# Designing a minibinder against adenylyl-sulfate kinase

Target, bacterial adenylyl-sulfate kinase: MAHRQQTGFAIWLTGLPASGKSTLAQALHQGLLERGIELQILDSDELRRRLTPNPTYSSEERNWFYDMLTLLAELLTENGINVLIAATASRQAYRQAARARIPRFAEIYVDCPPEVCRRRDPKGLWRRTDRGEITNLPGAGAAYEPPASPEVRVDTARLSVEEAARQSLARLDELGFFTTL

Starting binder: MSDSFDFDFENMTEETKEAFLEALEAAASKKYPPHVVEVLISVLRIIADRAFRNGDPSSLRRLERRFLRN

Here is the predicted structure of the unmutated complex.
Amino acid sequence: MAHRQQTGFAIWLTGLPASGKSTLAQALHQGLLERGIELQILDSDELRRRLTPNPTYSSEERNWFYDMLTLLAELLTENGINVLIAATASRQAYRQAARARIPRFAEIYVDCPPEVCRRRDPKGLWRRTDRGEITNLPGAGAAYEPPASPEVRVDTARLSVEEAARQSLARLDELGFFTTL
Amino acid sequence: MSDSFDFDFENMTEETKEAFLEALEAAASKKYPPHVVEVLISVLRIIADRAFRNGDPSSLRRLERRFLRN
Repeated sequence: MAHRQQTGFAIWLTGLPASGKSTLAQALHQGLLERGIELQILDSDELRRRLTPNPTYSSEERNWFYDMLTLLAELLTENGINVLIAATASRQAYRQAARARIPRFAEIYVDCPPEVCRRRDPKGLWRRTDRGEITNLPGAGAAYEPPASPEVRVDTARLSVEEAARQSLARLDELGFFTTL
Repeated sequence: MSDSFDFDFENMTEETKEAFLEALEAAASKKYPPHVVEVLISVLRIIADRAFRNGDPSSLRRLERRFLRN
């Protein structure tokens, strides 16, 4: 069997809005590039603009959106392309469905307390939720279910983005996640 | 995800060209809205570029089968 048929991996970064997922994604991307590991970033904010340009914010739409996100990750990884997913995906069921469908999968919990996320609020989502303009923000108006057994947990209230990326890569190395067959 | 790769369809082998077009047609047959099809085409182009660089169109045929399932 030729080694070029190994699937790509998927890394899913989950955490509350404003927890630092996108910043950590960029740092991980850079760190992996320095190792010669290329990847595609699947950022949920970007993909929402493309896949649901006229959003209803219904549960049916969220279910469909995360199924599509998982399909995109499956298509890429089945064909040897690595992906890094930056998406809150508030229900464990969404992330568990991706884990079941993608053989080489790791979940990174970007653990940032709600009060820190609210204070940082770089996109204004927490402020808009407080004003009643948004009613479905995970951690404020909607539930967020943290991962039960993530491969990595990083405390972004305490760690710098550089420290969080180093710890994440080191932990995934310990698990043999980047070993080629 | 960005659509920044240099896709050179004219220089693909005939086998790879055929596999790409069949995968594209299968994706289109799912009757997704046009904006969803655009995203799928972006992914398909990334996969096709890798298949072309590796000289192996089999991944594109696997994509066709996935879209025709269900």

None of these binders has been made or tested; all structures and binding outcomes are predictions.

## Helices 2 and 3

Problem: Binder V39 rests on target R50, L51 and L72. Binder L63 and R66 touch target L75, and R66 forms salt bridges with target E74 and E78. Could V39->W + L63->H + R66->Y boost affinity?

Solution: No, predicted binding falls sharply, and the starting design remains the parent, the best so far. No reliable pose emerges. Three new rings may crowd the interface, but their effects cannot be separated.

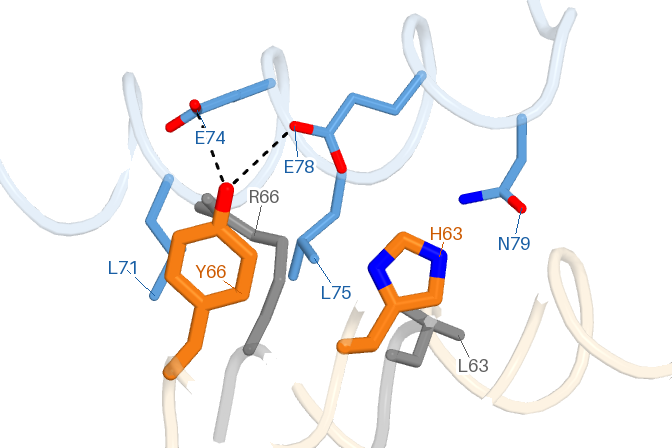
R66->Y + L63->H near target E74, L75 and E78, with old side chains gray, new ones orange and target residues blue. Only one of the repeated predictions is pictured each time, with dashes for its possible hydrogen bonds; the discussion ignores those that don't recur across predictions.

Problem: How is binding affected by R66->L alone, which removes the charge facing target E74 and E78?

Solution: Hardly at all in the prediction, so the parent stays. L66 lies against target E74 and L75, while binder R62 pairs with target E78 and binder Y32 meets target M68. The original salt bridges seem dispensable, perhaps because R62 compensates.

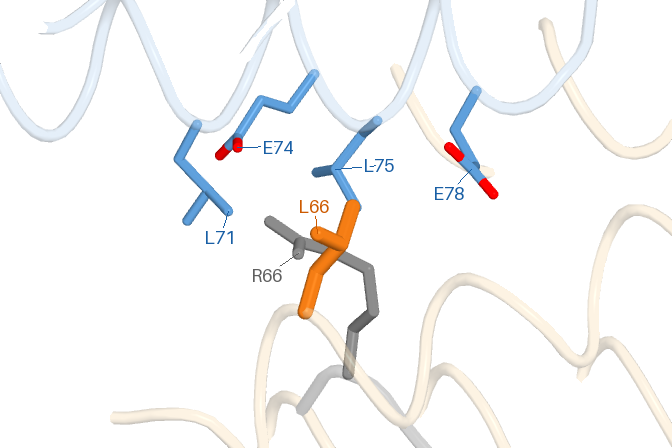
R66->L beside target L71, E74, L75 and E78.

Problem: Binder V39 touches target R50, L51 and L72; binder V43 touches target L75 and L76; and binder R50 hydrogen-bonds to the backbone of target N79. True or false: V39->D + V43->L + R50->L would cost binding.

Solution: True, the predicted loss is large, and the candidate is dropped. It cannot be placed reliably on the target. Burying aspartate among leucines is one possible cause.

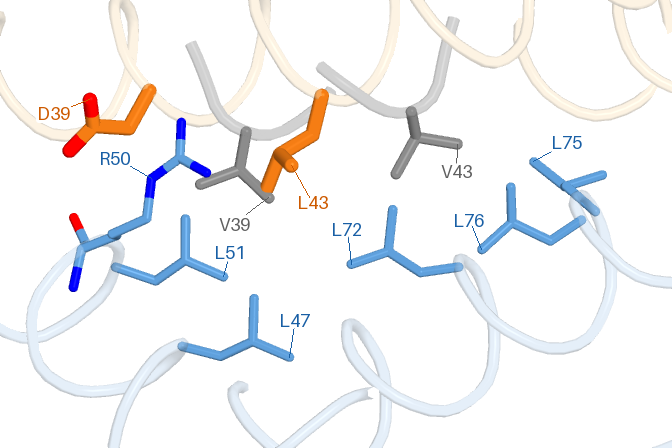
V43->L + V39->D near target R50, L51, L72, L75 and L76.

## Along helix 2

Problem: Binder L40 only grazes target M68, L72 and L75. Could L40->K strengthen binding?

Solution: Yes, predicted binding rises greatly, and this candidate becomes the parent. Binder K40 and Y32 both settle against target M68, although binder V39, S42 and V43 lose contact with target L72, R50 and L75, respectively. The helix may seat differently, but the contacts do not fully explain the gain.

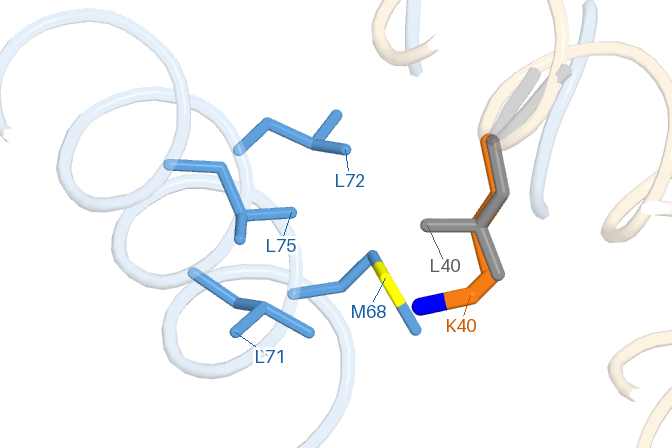
L40->K beside target M68, L71, L72 and L75.

Problem: Binder I46 leans on target Q40. How does I46->K affect binding?

Solution: Predicted binding stays about level, and the parent keeps I46. Lysine touches the same glutamine, probably using its hydrocarbon stem while its charge stays in water.

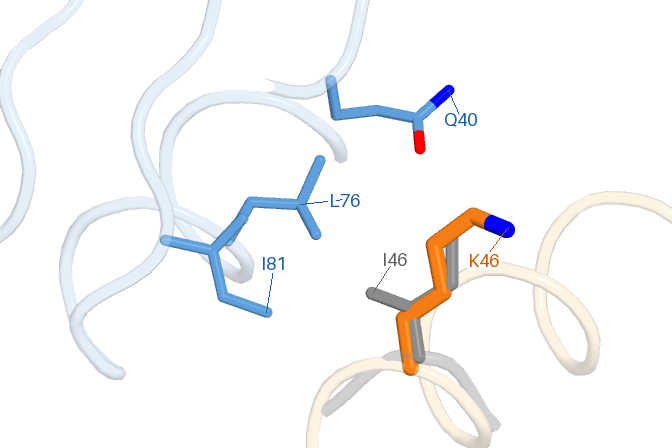
I46->K near target Q40, L76 and I81.

Problem: Binder H35 contacts target L51 and P53 and hydrogen-bonds to the L51 backbone. True or false: H35->F would weaken binding.

Solution: True, modelled binding drops steeply, so H35 stays. Phenylalanine touches both residues but cannot form the hydrogen bond. That suggests the site needs a polar ring atom as well as shape.

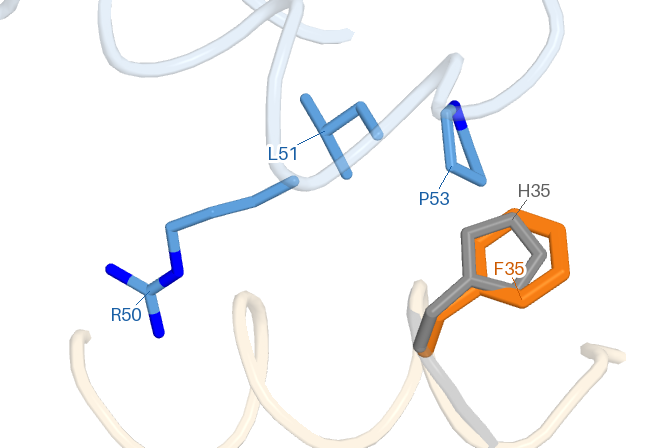
H35->F beside target R50, L51 and P53.

Problem: Binder V36 sits against target L51 and W64. Could V36->Y raise affinity?

Solution: No, predicted affinity is far lower, and the parent stands. Tyrosine keeps both contacts and reaches target M68 and L72, while binder K40 loses its contact with M68. The ring probably crowds a site suited to a compact nonpolar group, so touching more need not mean fitting better.

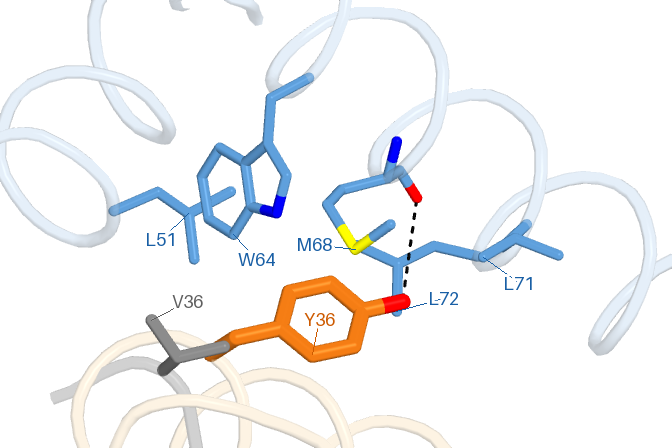
V36->Y among target L51, W64, M68 and L72.

## Around target N79 and I81

Problem: Binder I47 nestles among target L75, L76, N79 and I81. Binder R50 hydrogen-bonds to the target backbone at N79 and G80, and binder R66 pairs with target E74 and E78. How does binding respond to I47->A + R50->L + R66->I?

Solution: Very negatively in the prediction, and the candidate is discarded. No dependable pose is found. Since leucine is tolerated at binder position 66, lost bulk at 47 or lost hydrogen bonding at 50 seems the likelier cause.

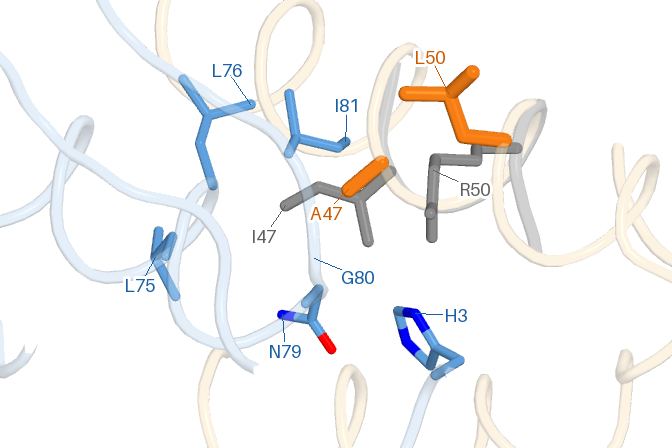
I47->A + R50->L, laid onto the parent's pose, near target L75, L76, N79, G80 and I81.

Problem: Binder I47 and R50 both touch target I81, while binder D56, in a loop, brushes target H3. True or false: I47->N + R50->Y + D56->H would sacrifice some binding.

Solution: True, much of the predicted binding is lost, and the parent is unchanged. N47 trades isoleucine's packing for a hydrogen bond to the target L76 backbone. Y50 touches target Q40 and I81 without arginine's backbone bonds, and H56 skims target Q5. The new contacts may be poor replacements, though no mutation is isolated.

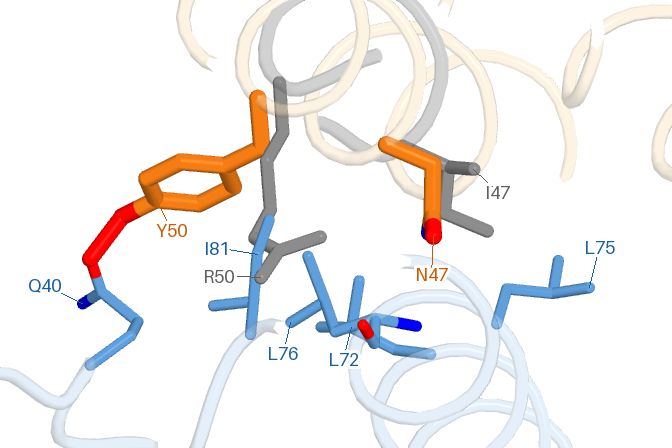
R50->Y + I47->N near target Q40, L76 and I81, with the parent laid onto the new pose.

## The face toward target L51 and M68

Problem: Binder K40 touches target M68, while binder loop residues F5 and D6 make no lasting target contact. Could F5->Y + D6->N + K40->I improve binding?

Solution: Yes, predicted binding improves, and all three mutations pass into the new parent. I40 still touches target M68, Y5 and N6 remain without steady contacts, and binder R62 gains a hydrogen bond to the target E78 backbone. Isoleucine may suit the nonpolar methionine, but the credit belongs to the set.

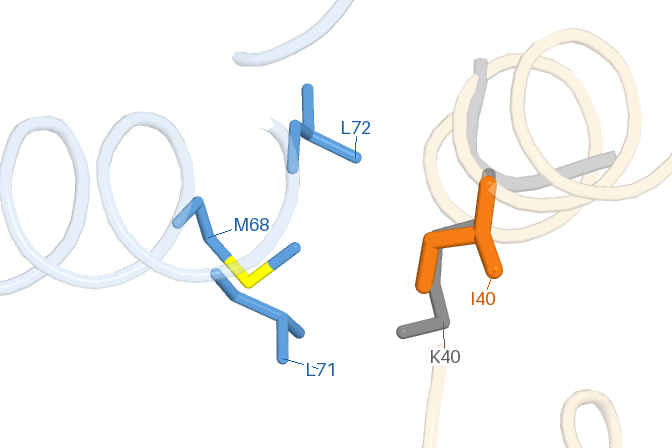
K40->I beside target M68, L71 and L72.

Problem: Binder V39 touches target R50 and L51, binder D56 grazes target Q5, and binder R66 pairs with target E74 and E78. What does V39->Y + D56->E + R66->H do to binding?

Solution: It greatly reduces predicted binding, so the parent stays. Y39 additionally reaches target L47 and L72, E56 brushes target R4, and H66 packs without salt bridges. Binder S59 and R62 lose contacts with target N79. One possibility is that the bulky tyrosine shifts the binder and disturbs helix 3.

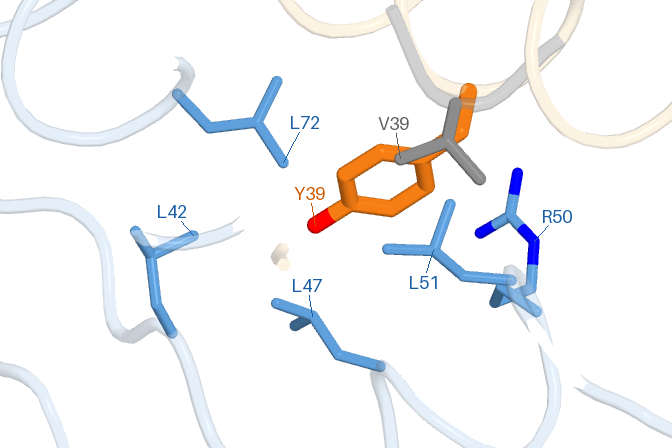
V39->Y among target L47, R50, L51 and L72.

Problem: Binder V36 still rests on target L51 and W64. True or false: V36->E would cost binding.

Solution: True, computed binding weakens, and valine is kept. Glutamate touches target W64 and M68 but leaves L51. Like tyrosine, it may be too large here, and its charge is probably costly to shield from water.

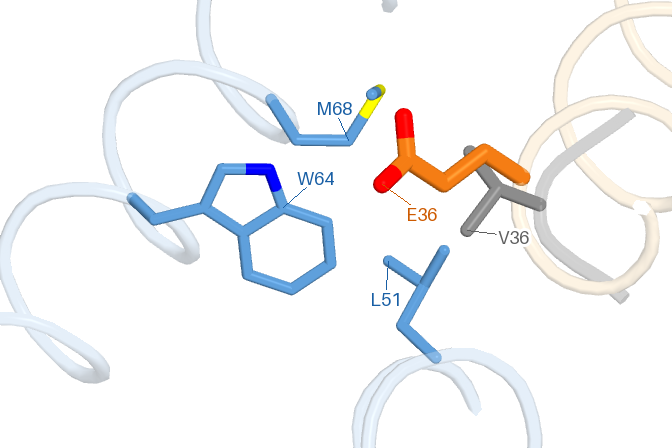
V36->E beside target L51, W64 and M68.

Problem: Binder Y32, in the loop before helix 2, lies on target M68. Could Y32->F boost affinity?

Solution: No, predicted affinity is about the same, and the parent keeps tyrosine. Phenylalanine preserves the contact, suggesting that the hydroxyl adds little.

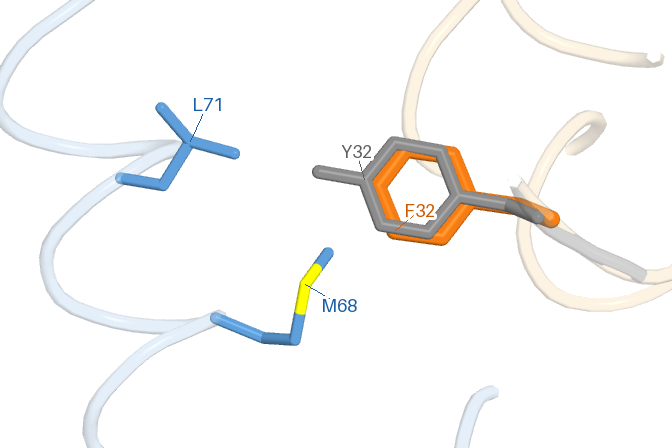
Y32->F near target M68 and L71.

## Polar contacts with target R50 and N79

Problem: Binder S42, on helix 2, scarcely reaches target R50. How is binding affected by S42->Q?

Solution: Very little in the model, so the mutation is not carried forward. The longer glutamine hydrogen-bonds to target R50, but that bond may only repay the cost of displacing water and fixing a flexible side chain.

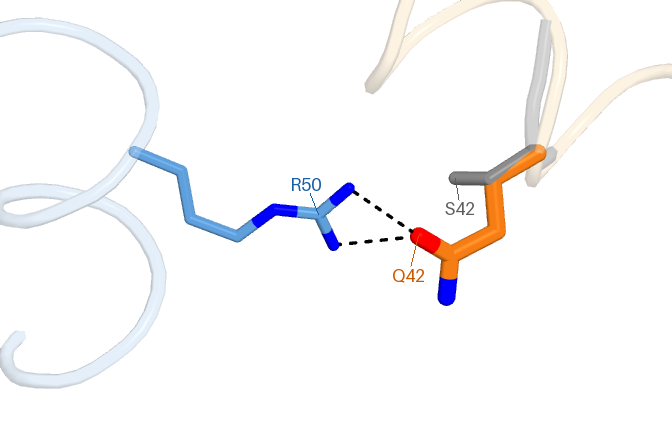
S42->Q beside target R50.

Problem: Binder R50 and S59 hydrogen-bond to target N79, and binder F67, on helix 3, covers target L75. True or false: R50->E + S59->E + F67->Q would reduce binding.

Solution: True, predicted binding is far weaker, and the parent stands. E50 loses the backbone bond and sits near the like charge of target E38. E59 and Q67 keep only faint contact with their partners. Repulsion, lost hydrogen bonds and lost packing could all contribute.

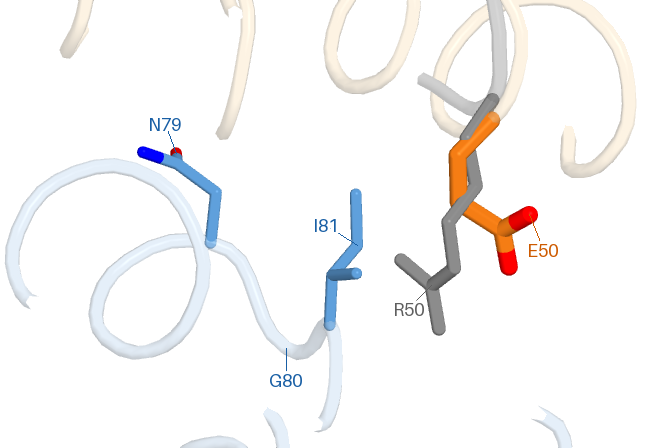
Binder R50->E near target N79, G80 and I81.

## The whole interface

The best design carries F5->Y + D6->N + L40->I and is predicted to bind far better than the start, with a confidently modelled interface.

Final binder: MSDSYNFDFENMTEETKEAFLEALEAAASKKYPPHVVEVIISVLRIIADRAFRNGDPSSLRRLERRFLRN

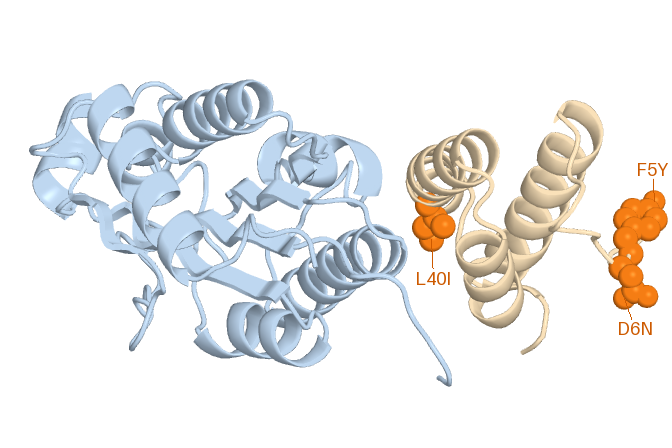
The final complex, with the target pale blue, the binder pale orange and side chains that differ from the start as orange spheres.

The predictions favor a nonpolar stripe along binder helix 2: compact V36 and V39 against target L51, V43 against target L72 and L76, and I47 against target L75, L76 and I81. Facing target M68, they accept tyrosine or phenylalanine at binder position 32. At binder position 40, lysine beats leucine, and isoleucine does better still when accompanied by the two loop mutations.

They also favor hydrogen bonds flanking that stripe, from binder H35 to the target L51 backbone and from binder R50, S59 and R62 to target N79. Nearby, binder F67 supplies a nonpolar ring against target L75. The binder's I46->K, S42->Q and R66->L are each tolerated without predicted gain.

The clearest binder substitutions to avoid are phenylalanine at 35 and tyrosine or glutamate at 36. Large rings or an acid at 39, small or polar residues at 47, and replacements for binder R50 also look unfavorable, although that evidence comes only from combined mutations.